A leucine flanked by two glutamates offers a greasy foothold on a largely polar helix of the target, glutamyl-tRNA amidotransferase from Bacilli. The binder is a 65-residue minibinder that meets this protein with two helices.

Target sequence: MSQLKDRLMADIKTAMKEKDQMKKGVINLLRAGLQNEELELKRELTEEEEIKIVQRELKQTKQSLEEAQKANREDIVEAEKAKVVIVESYLPKQMNVDEVKELIGTLGIAKDTPMGQAIGTVMKEVAGRAEGKTVSQAVKEYLQN

Starting binder: SEEEEEDEEFLRFIAAQQLAFARRFLRKARREGASDEEIRELARDLRKMFPREMRLAIDVIRRSQ

All structures and binding effects described here come from computation, and none has been measured. Each round makes substitutions in the current lead, the best binder so far.

## Round 1

Q: In the binder's first helix, Gln17 hydrogen-bonds to target Asn28, and Phe25 rests on target Leu39. What do Q17D and F25Q do together?

A: The score is about level, so the starting design remains the lead. Asp17 keeps the hydrogen bond and adds a salt bridge to target Arg31, while Gln25 retains Leu39 and bonds to target Asn36. These polar gains may offset lost packing.

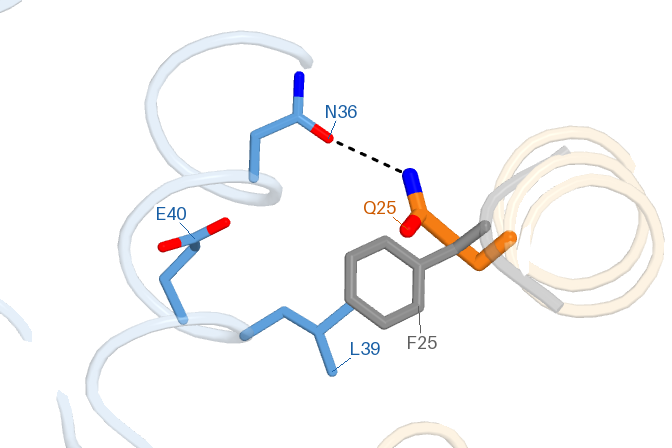
F25Q beside target Asn36, Leu39 and Glu40, with the old side chain gray, the new one orange and target residues blue. Dashes in these pictures mark polar contacts in a single prediction; a bond that most other predictions lack is treated as absent in the text.

## Round 2

Q: Binder Gln17 bonds to target Asn28, and binder Phe21 lies across target Gln35, Asn36 and Leu39. How does Q17R with F21M fare?

A: The pair is far inferior by the score, with no reliable binding pose. A long, positive arginine may sit badly near target Arg31, but the two effects cannot be separated here.

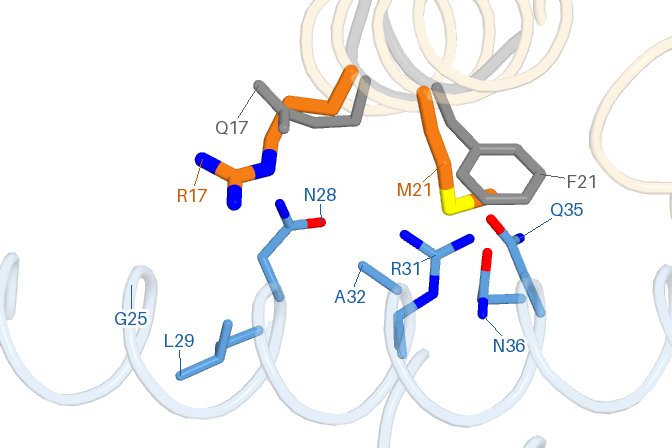
Q17R and F21M overlaid on the earlier pose, near target Asn28, Arg31, Gln35 and Asn36.

## Round 3

Q: Binder Glu6 only grazes target Lys17. What follows from E6M?

A: It is predicted to impair binding severely, and the binder cannot be placed with confidence. So faint a contact does not explain this, though the negative charge may matter near the target's lysines.

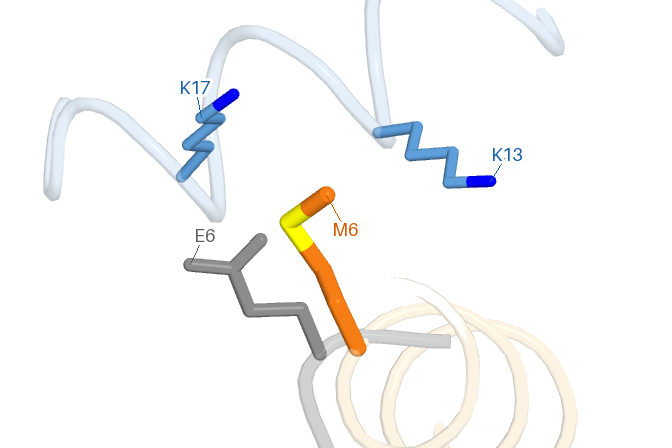
E6M overlaid on the earlier pose, with target Lys13 and Lys17.

## Round 4

Q: Binder Asp7 forms a salt bridge with target Lys13. What is the effect of D7Y?

A: The modelled interface deteriorates sharply, leaving no dependable pose. Tyrosine removes the lysine's charge partner and adds bulk, and both probably contribute.

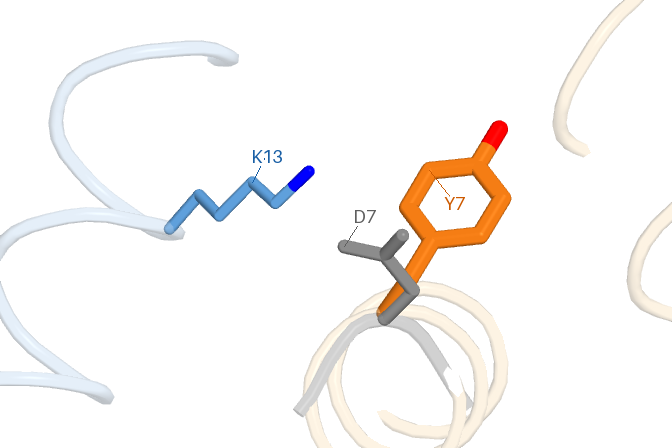
D7Y overlaid on the earlier pose, beside target Lys13.

## Round 5

Q: In the binder's second helix, Arg52 makes a salt bridge with target Asp6. How does R52N compare?

A: Predicted binding is essentially unchanged, and the lead stands. Asn52 makes no lasting target contact, which suggests the bridge contributes little, as is common for charge pairs exposed to water.

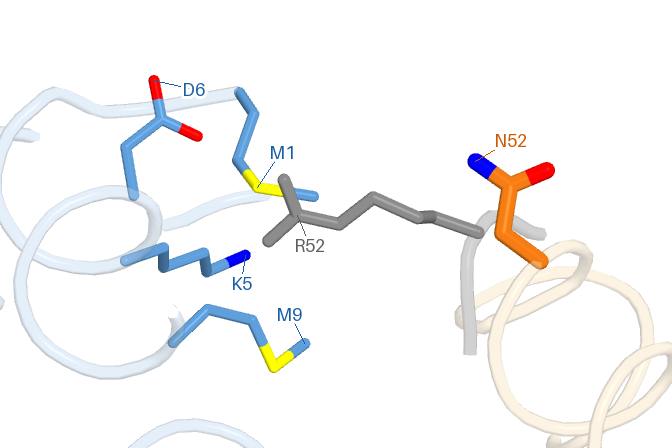
R52N with target Lys5, Asp6 and Met9.

## Round 6

Q: Binder Phe21 covers target Gln35, Asn36 and Leu39, and binder Phe25 shares that leucine. What happens with F21M and F25H?

A: The variant is on a par with the lead and is not kept. Met21 just brushes Gln35, but His25 holds Leu39 and hydrogen-bonds to Asn36, and binder Leu42 now reaches Leu39, perhaps compensating. Since methionine is tolerated here, Q17R becomes the likelier cause of the round 2 result.

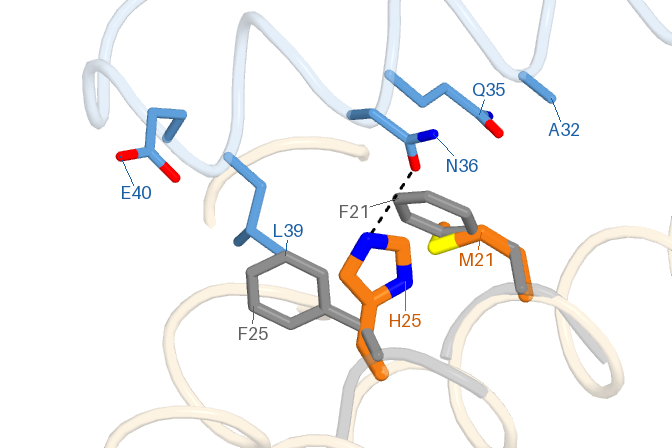
F21M and F25H with target Gln35, Asn36 and Leu39.

## Round 7

Q: Binder Phe25 sits against target Leu39. What does adding a hydroxyl through F25Y do?

A: It is predicted to improve binding, and Tyr25 enters the lead. The ring stays on Leu39 and the side chain hydrogen-bonds to target Glu40, while binder Phe21 picks up target Ala32. The gain may reflect a better overall fit around the leucine rather than any one contact.

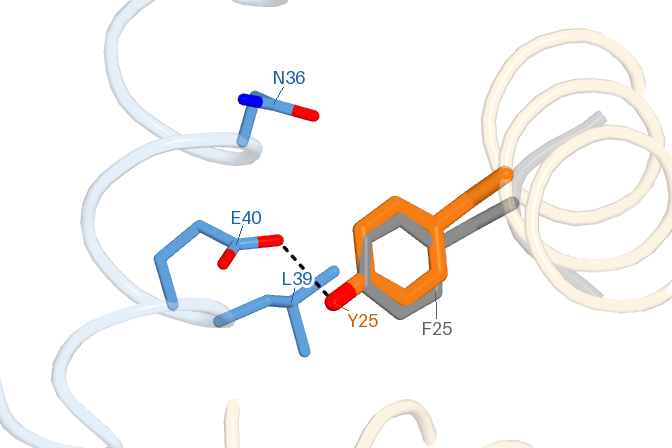
F25Y with target Asn36, Leu39 and Glu40.

## Round 8

Q: In this lead, binder Glu6 leans on target Lys17, and binder Phe50 contacts target Gln35, Glu38 and Leu39. What comes of E6D with F50A?

A: The modelled interface improves, and both substitutions are carried forward. Asp6 scarcely meets Lys17 and Ala50 has no stable target contact, but binder Pro51 and Glu53 now touch target Met9. Removing the ring may let the second helix settle differently, although neither substitution is tested alone.

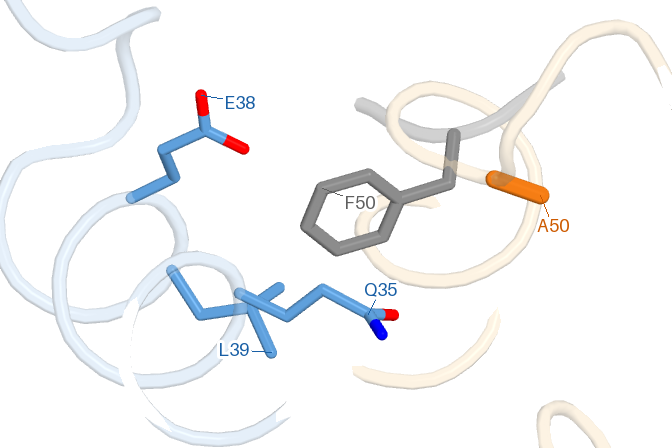
F50A with target Gln35, Glu38 and Leu39.

## Round 9

Q: Binder Phe10 nestles among target Met9, Ile12, Lys13 and Met16, while binder Arg52 now hardly reaches target Asp6. How do F10Y and R52I perform?

A: By the score, the variant is greatly inferior. Ile52 makes no persistent contact, and Tyr10, Pro51 and Glu53 of the binder all lack the Met9 contact. A hydroxyl in this greasy patch is a plausible cause, though the pair cannot establish that.

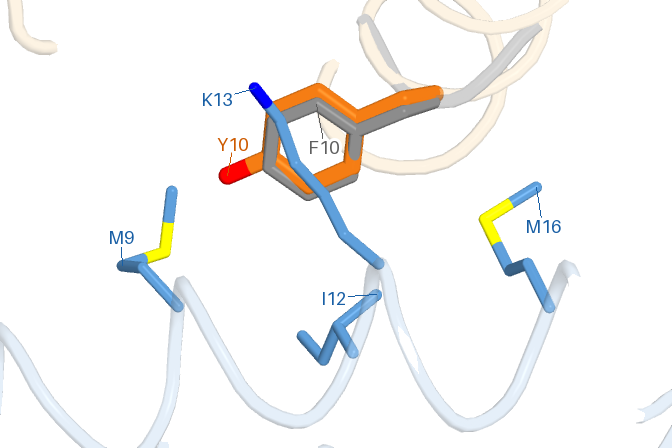
F10Y with target Met9, Ile12, Lys13 and Met16.

## Round 10

Q: Binder Gln18 hydrogen-bonds to target Gln35, and binder Glu53 touches target Met9. What do Q18R and E53Y bring?

A: Predicted binding is badly impaired, and no trustworthy pose emerges. Both side chains grow, so crowding is possible, as is repulsion between the new arginine and target Arg31.

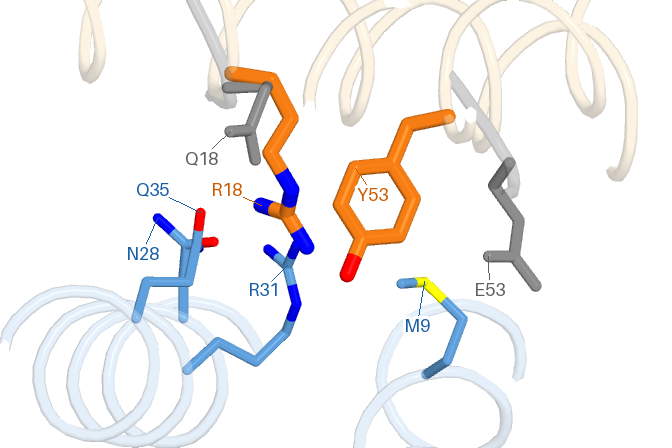
Q18R and E53Y overlaid on the earlier pose, with target Met9, Arg31 and Gln35.

## Round 11

Q: Binder Phe13 lies against target Ile12, Met16 and Lys24. What does the larger ring of F13W do?

A: The modelled interface deteriorates markedly. Trp13 keeps those partners and adds target Asn28, while binder Pro51 leaves target Met9. The contacts do not account for so large a drop, though the extra bulk may strain the fit.

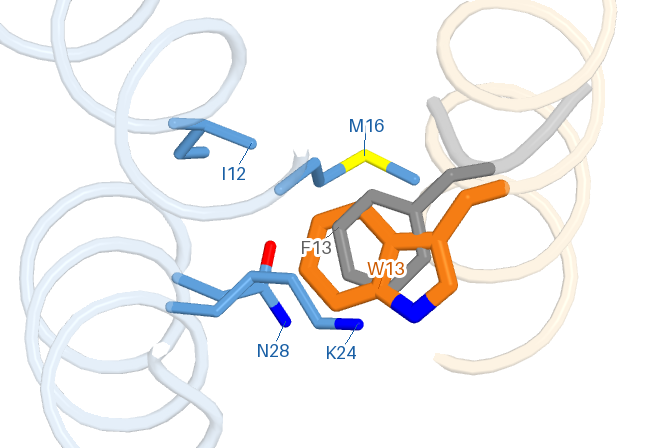
F13W with target Ile12, Met16, Lys24 and Asn28.

## Round 12

Q: Binder Tyr25 rests on target Leu39 and bonds to target Glu40. How does Y25H compare?

A: The two score about equally, and Tyr25 stays. His25 keeps Leu39 and hydrogen-bonds to target Asn36 instead, with binder Leu42 again joining in on the leucine. The choice of polar partner seems flexible while Leu39 is covered.

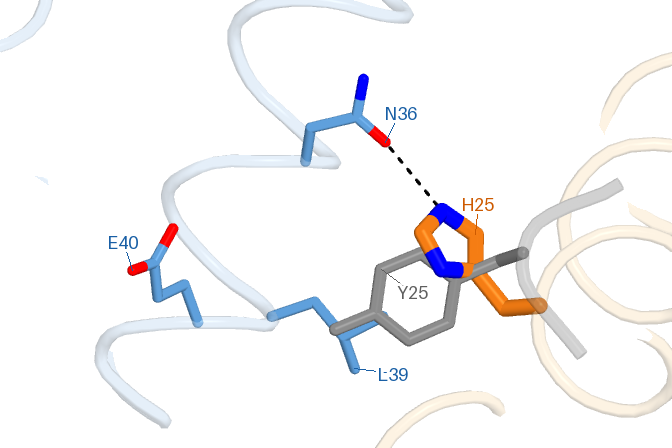
Y25H with target Asn36, Leu39 and Glu40.

## Round 13

Q: Binder Met49 lies along target Glu38, Leu39 and Lys42. What is the result of M49K?

A: This substitution is predicted to impair binding. Lys49 only skims Leu39, binder Asp45 loses its salt bridge to Lys42, and the second helix's contacts with target Met9 disappear. A positive charge probably suits neither the leucine nor the nearby lysine.

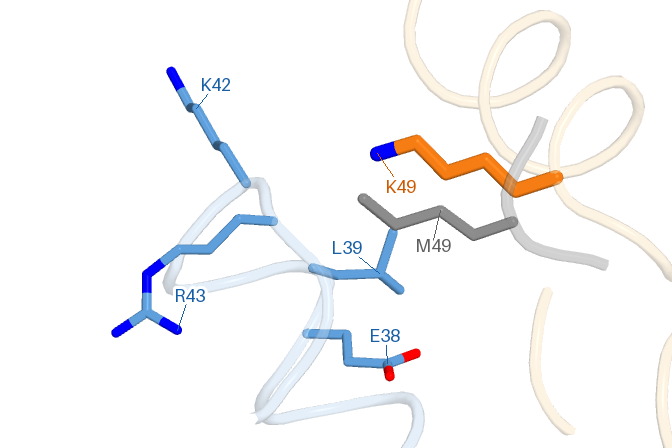
M49K with target Glu38, Leu39, Lys42 and Arg43.

## Round 14

Q: Binder Phe10 contacts target Met9, Ile12, Lys13 and Met16. What does F10Y do by itself?

A: It proves far inferior by the score. As in round 9, Met9 slips away from binder positions 10, 51 and 53, so R52I is not needed for that loss. The likely reason is that this nonpolar patch has no room or bonding partner for a hydroxyl.

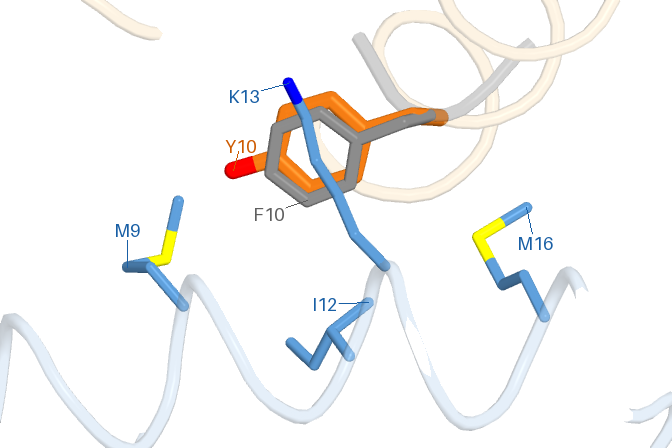
F10Y as a single substitution, with target Met9, Ile12, Lys13 and Met16.

## Round 15

Q: Binder Gln18 bonds to target Gln35. How does Q18R fare alone?

A: The modelled interface deteriorates drastically, with no convincing pose. This substitution could by itself account for round 10, leaving the effect of E53Y unknown. Arginine's length and charge probably conflict with target Arg31.

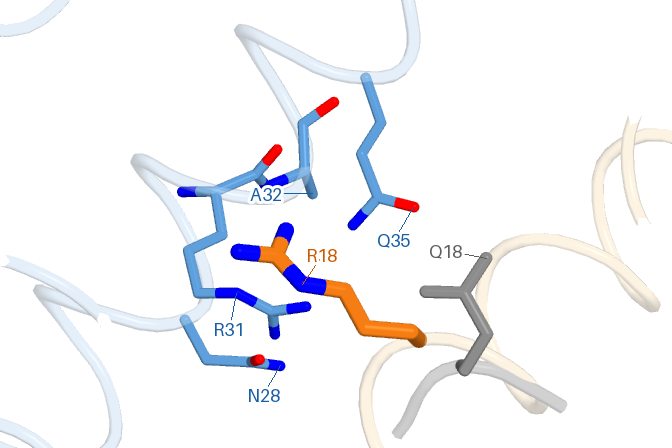
Q18R overlaid on the earlier pose, with target Asn28, Arg31, Ala32 and Gln35.

## Round 16

Q: Binder Asp7 pairs with target Lys13. What happens with a small, neutral replacement, D7S?

A: The variant is inferior by the score, though the drop is smaller than with tyrosine. Ser7 holds no steady contact with the target. Since both a small and a large neutral residue lose ground, the salt bridge itself appears to matter.

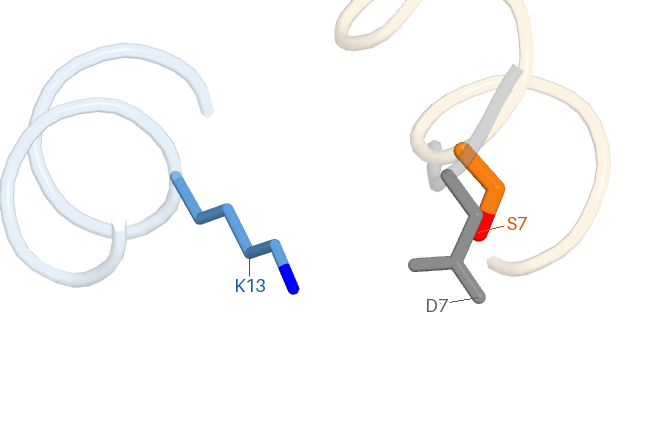
D7S beside target Lys13.

## Round 17

Q: Binder Glu53 touches target Met9. What does exchanging its acid for an amide, E53Q, do?

A: Predicted binding improves, making this the new lead. Gln53 leaves Met9, hydrogen-bonds to target Arg31 and lies against target Gln35. Binder Gln18 also bonds to Arg31, binder Met49 shifts from target Glu38 to Gln35, and binder Tyr25 gains target Asn36. The amide may support a polar network that ties both binder helices to the same target helix.

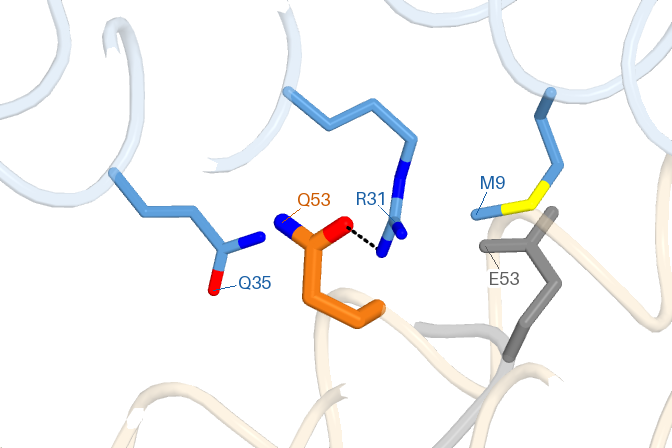
E53Q with target Met9, Arg31 and Gln35, the old binder overlaid on the new pose.

## Round 18

Q: Binder Tyr25 now covers target Asn36 and Leu39 and bonds to target Glu40. What does the reversal Y25F do?

A: The score hardly moves, and the lead keeps tyrosine. Phe25 preserves the packing without the Glu40 bond. Despite the gain in round 7, the hydroxyl looks dispensable in this setting.

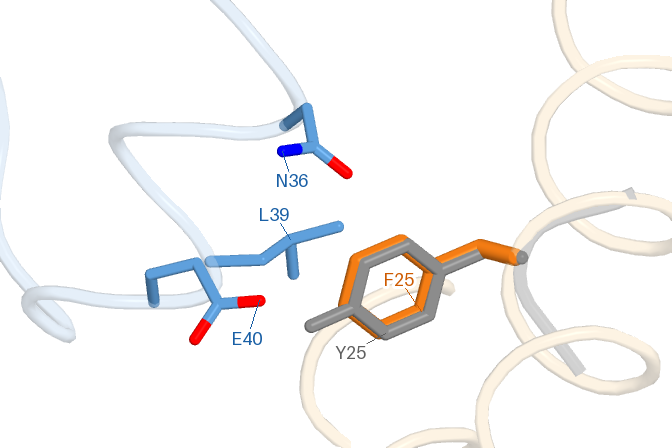
Y25F with target Asn36, Leu39 and Glu40.

## Round 19

Q: Binder Gln17 lies against target Asn28 and hydrogen-bonds to it. What is the effect of Q17L?

A: Binding is predicted to be strongly impaired, and the pose becomes uncertain. Leucine cannot make the hydrogen bond that glutamine and aspartate both supply, so Asn28 probably needs a compact polar partner.

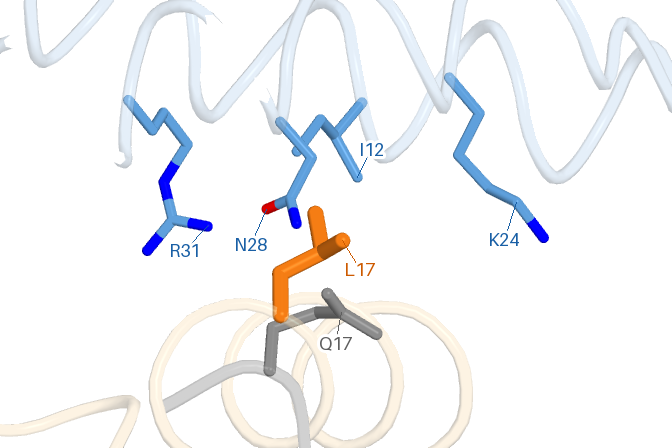
Q17L overlaid on the earlier pose, with target Ile12, Lys24, Asn28 and Arg31.

## What the target wants

The best design is the round 17 lead, carrying E6D, F25Y, F50A and E53Q. It is far superior to the start by the score, and its interface is predicted with confidence.

Final binder: SEEEEDDEEFLRFIAAQQLAFARRYLRKARREGASDEEIRELARDLRKMAPRQMRLAIDVIRRSQ

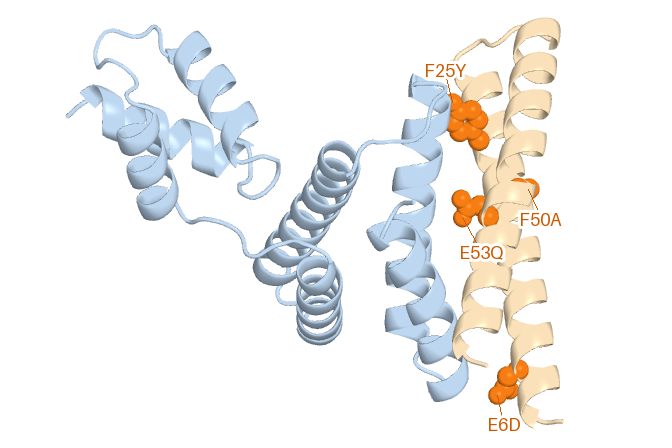
The final complex, with the target pale blue, the binder pale orange and the side chains that differ from the start as orange spheres.

The predictions favor two nonpolar patches with a polar network between them. Over target Met9, Ile12 and Met16, they favor phenylalanine at binder positions 10 and 13, supported by the untested Ile14, Leu56, Ala57 and Val60. Target Leu39 is covered by binder Phe21, Tyr25, Leu46 and Met49. Position 25 accepts several side chains that keep this contact, and the ring at position 50 can be spared, at least alongside E6D.

Between the patches, the models favor glutamine at binder positions 17, 18 and 53, facing target Asn28, Arg31 and Gln35. They also favor aspartate at binder position 7 opposite target Lys13, and an acid at position 6, whereas the salt bridge from position 52 appears optional.

They disfavor a hydroxyl on the ring at binder position 10, a larger ring at 13, methionine at 6, neutral residues at 7 and leucine at 17. They also argue against positive charge near the target's own basic residues, at binder positions 18 and 49 and probably 17.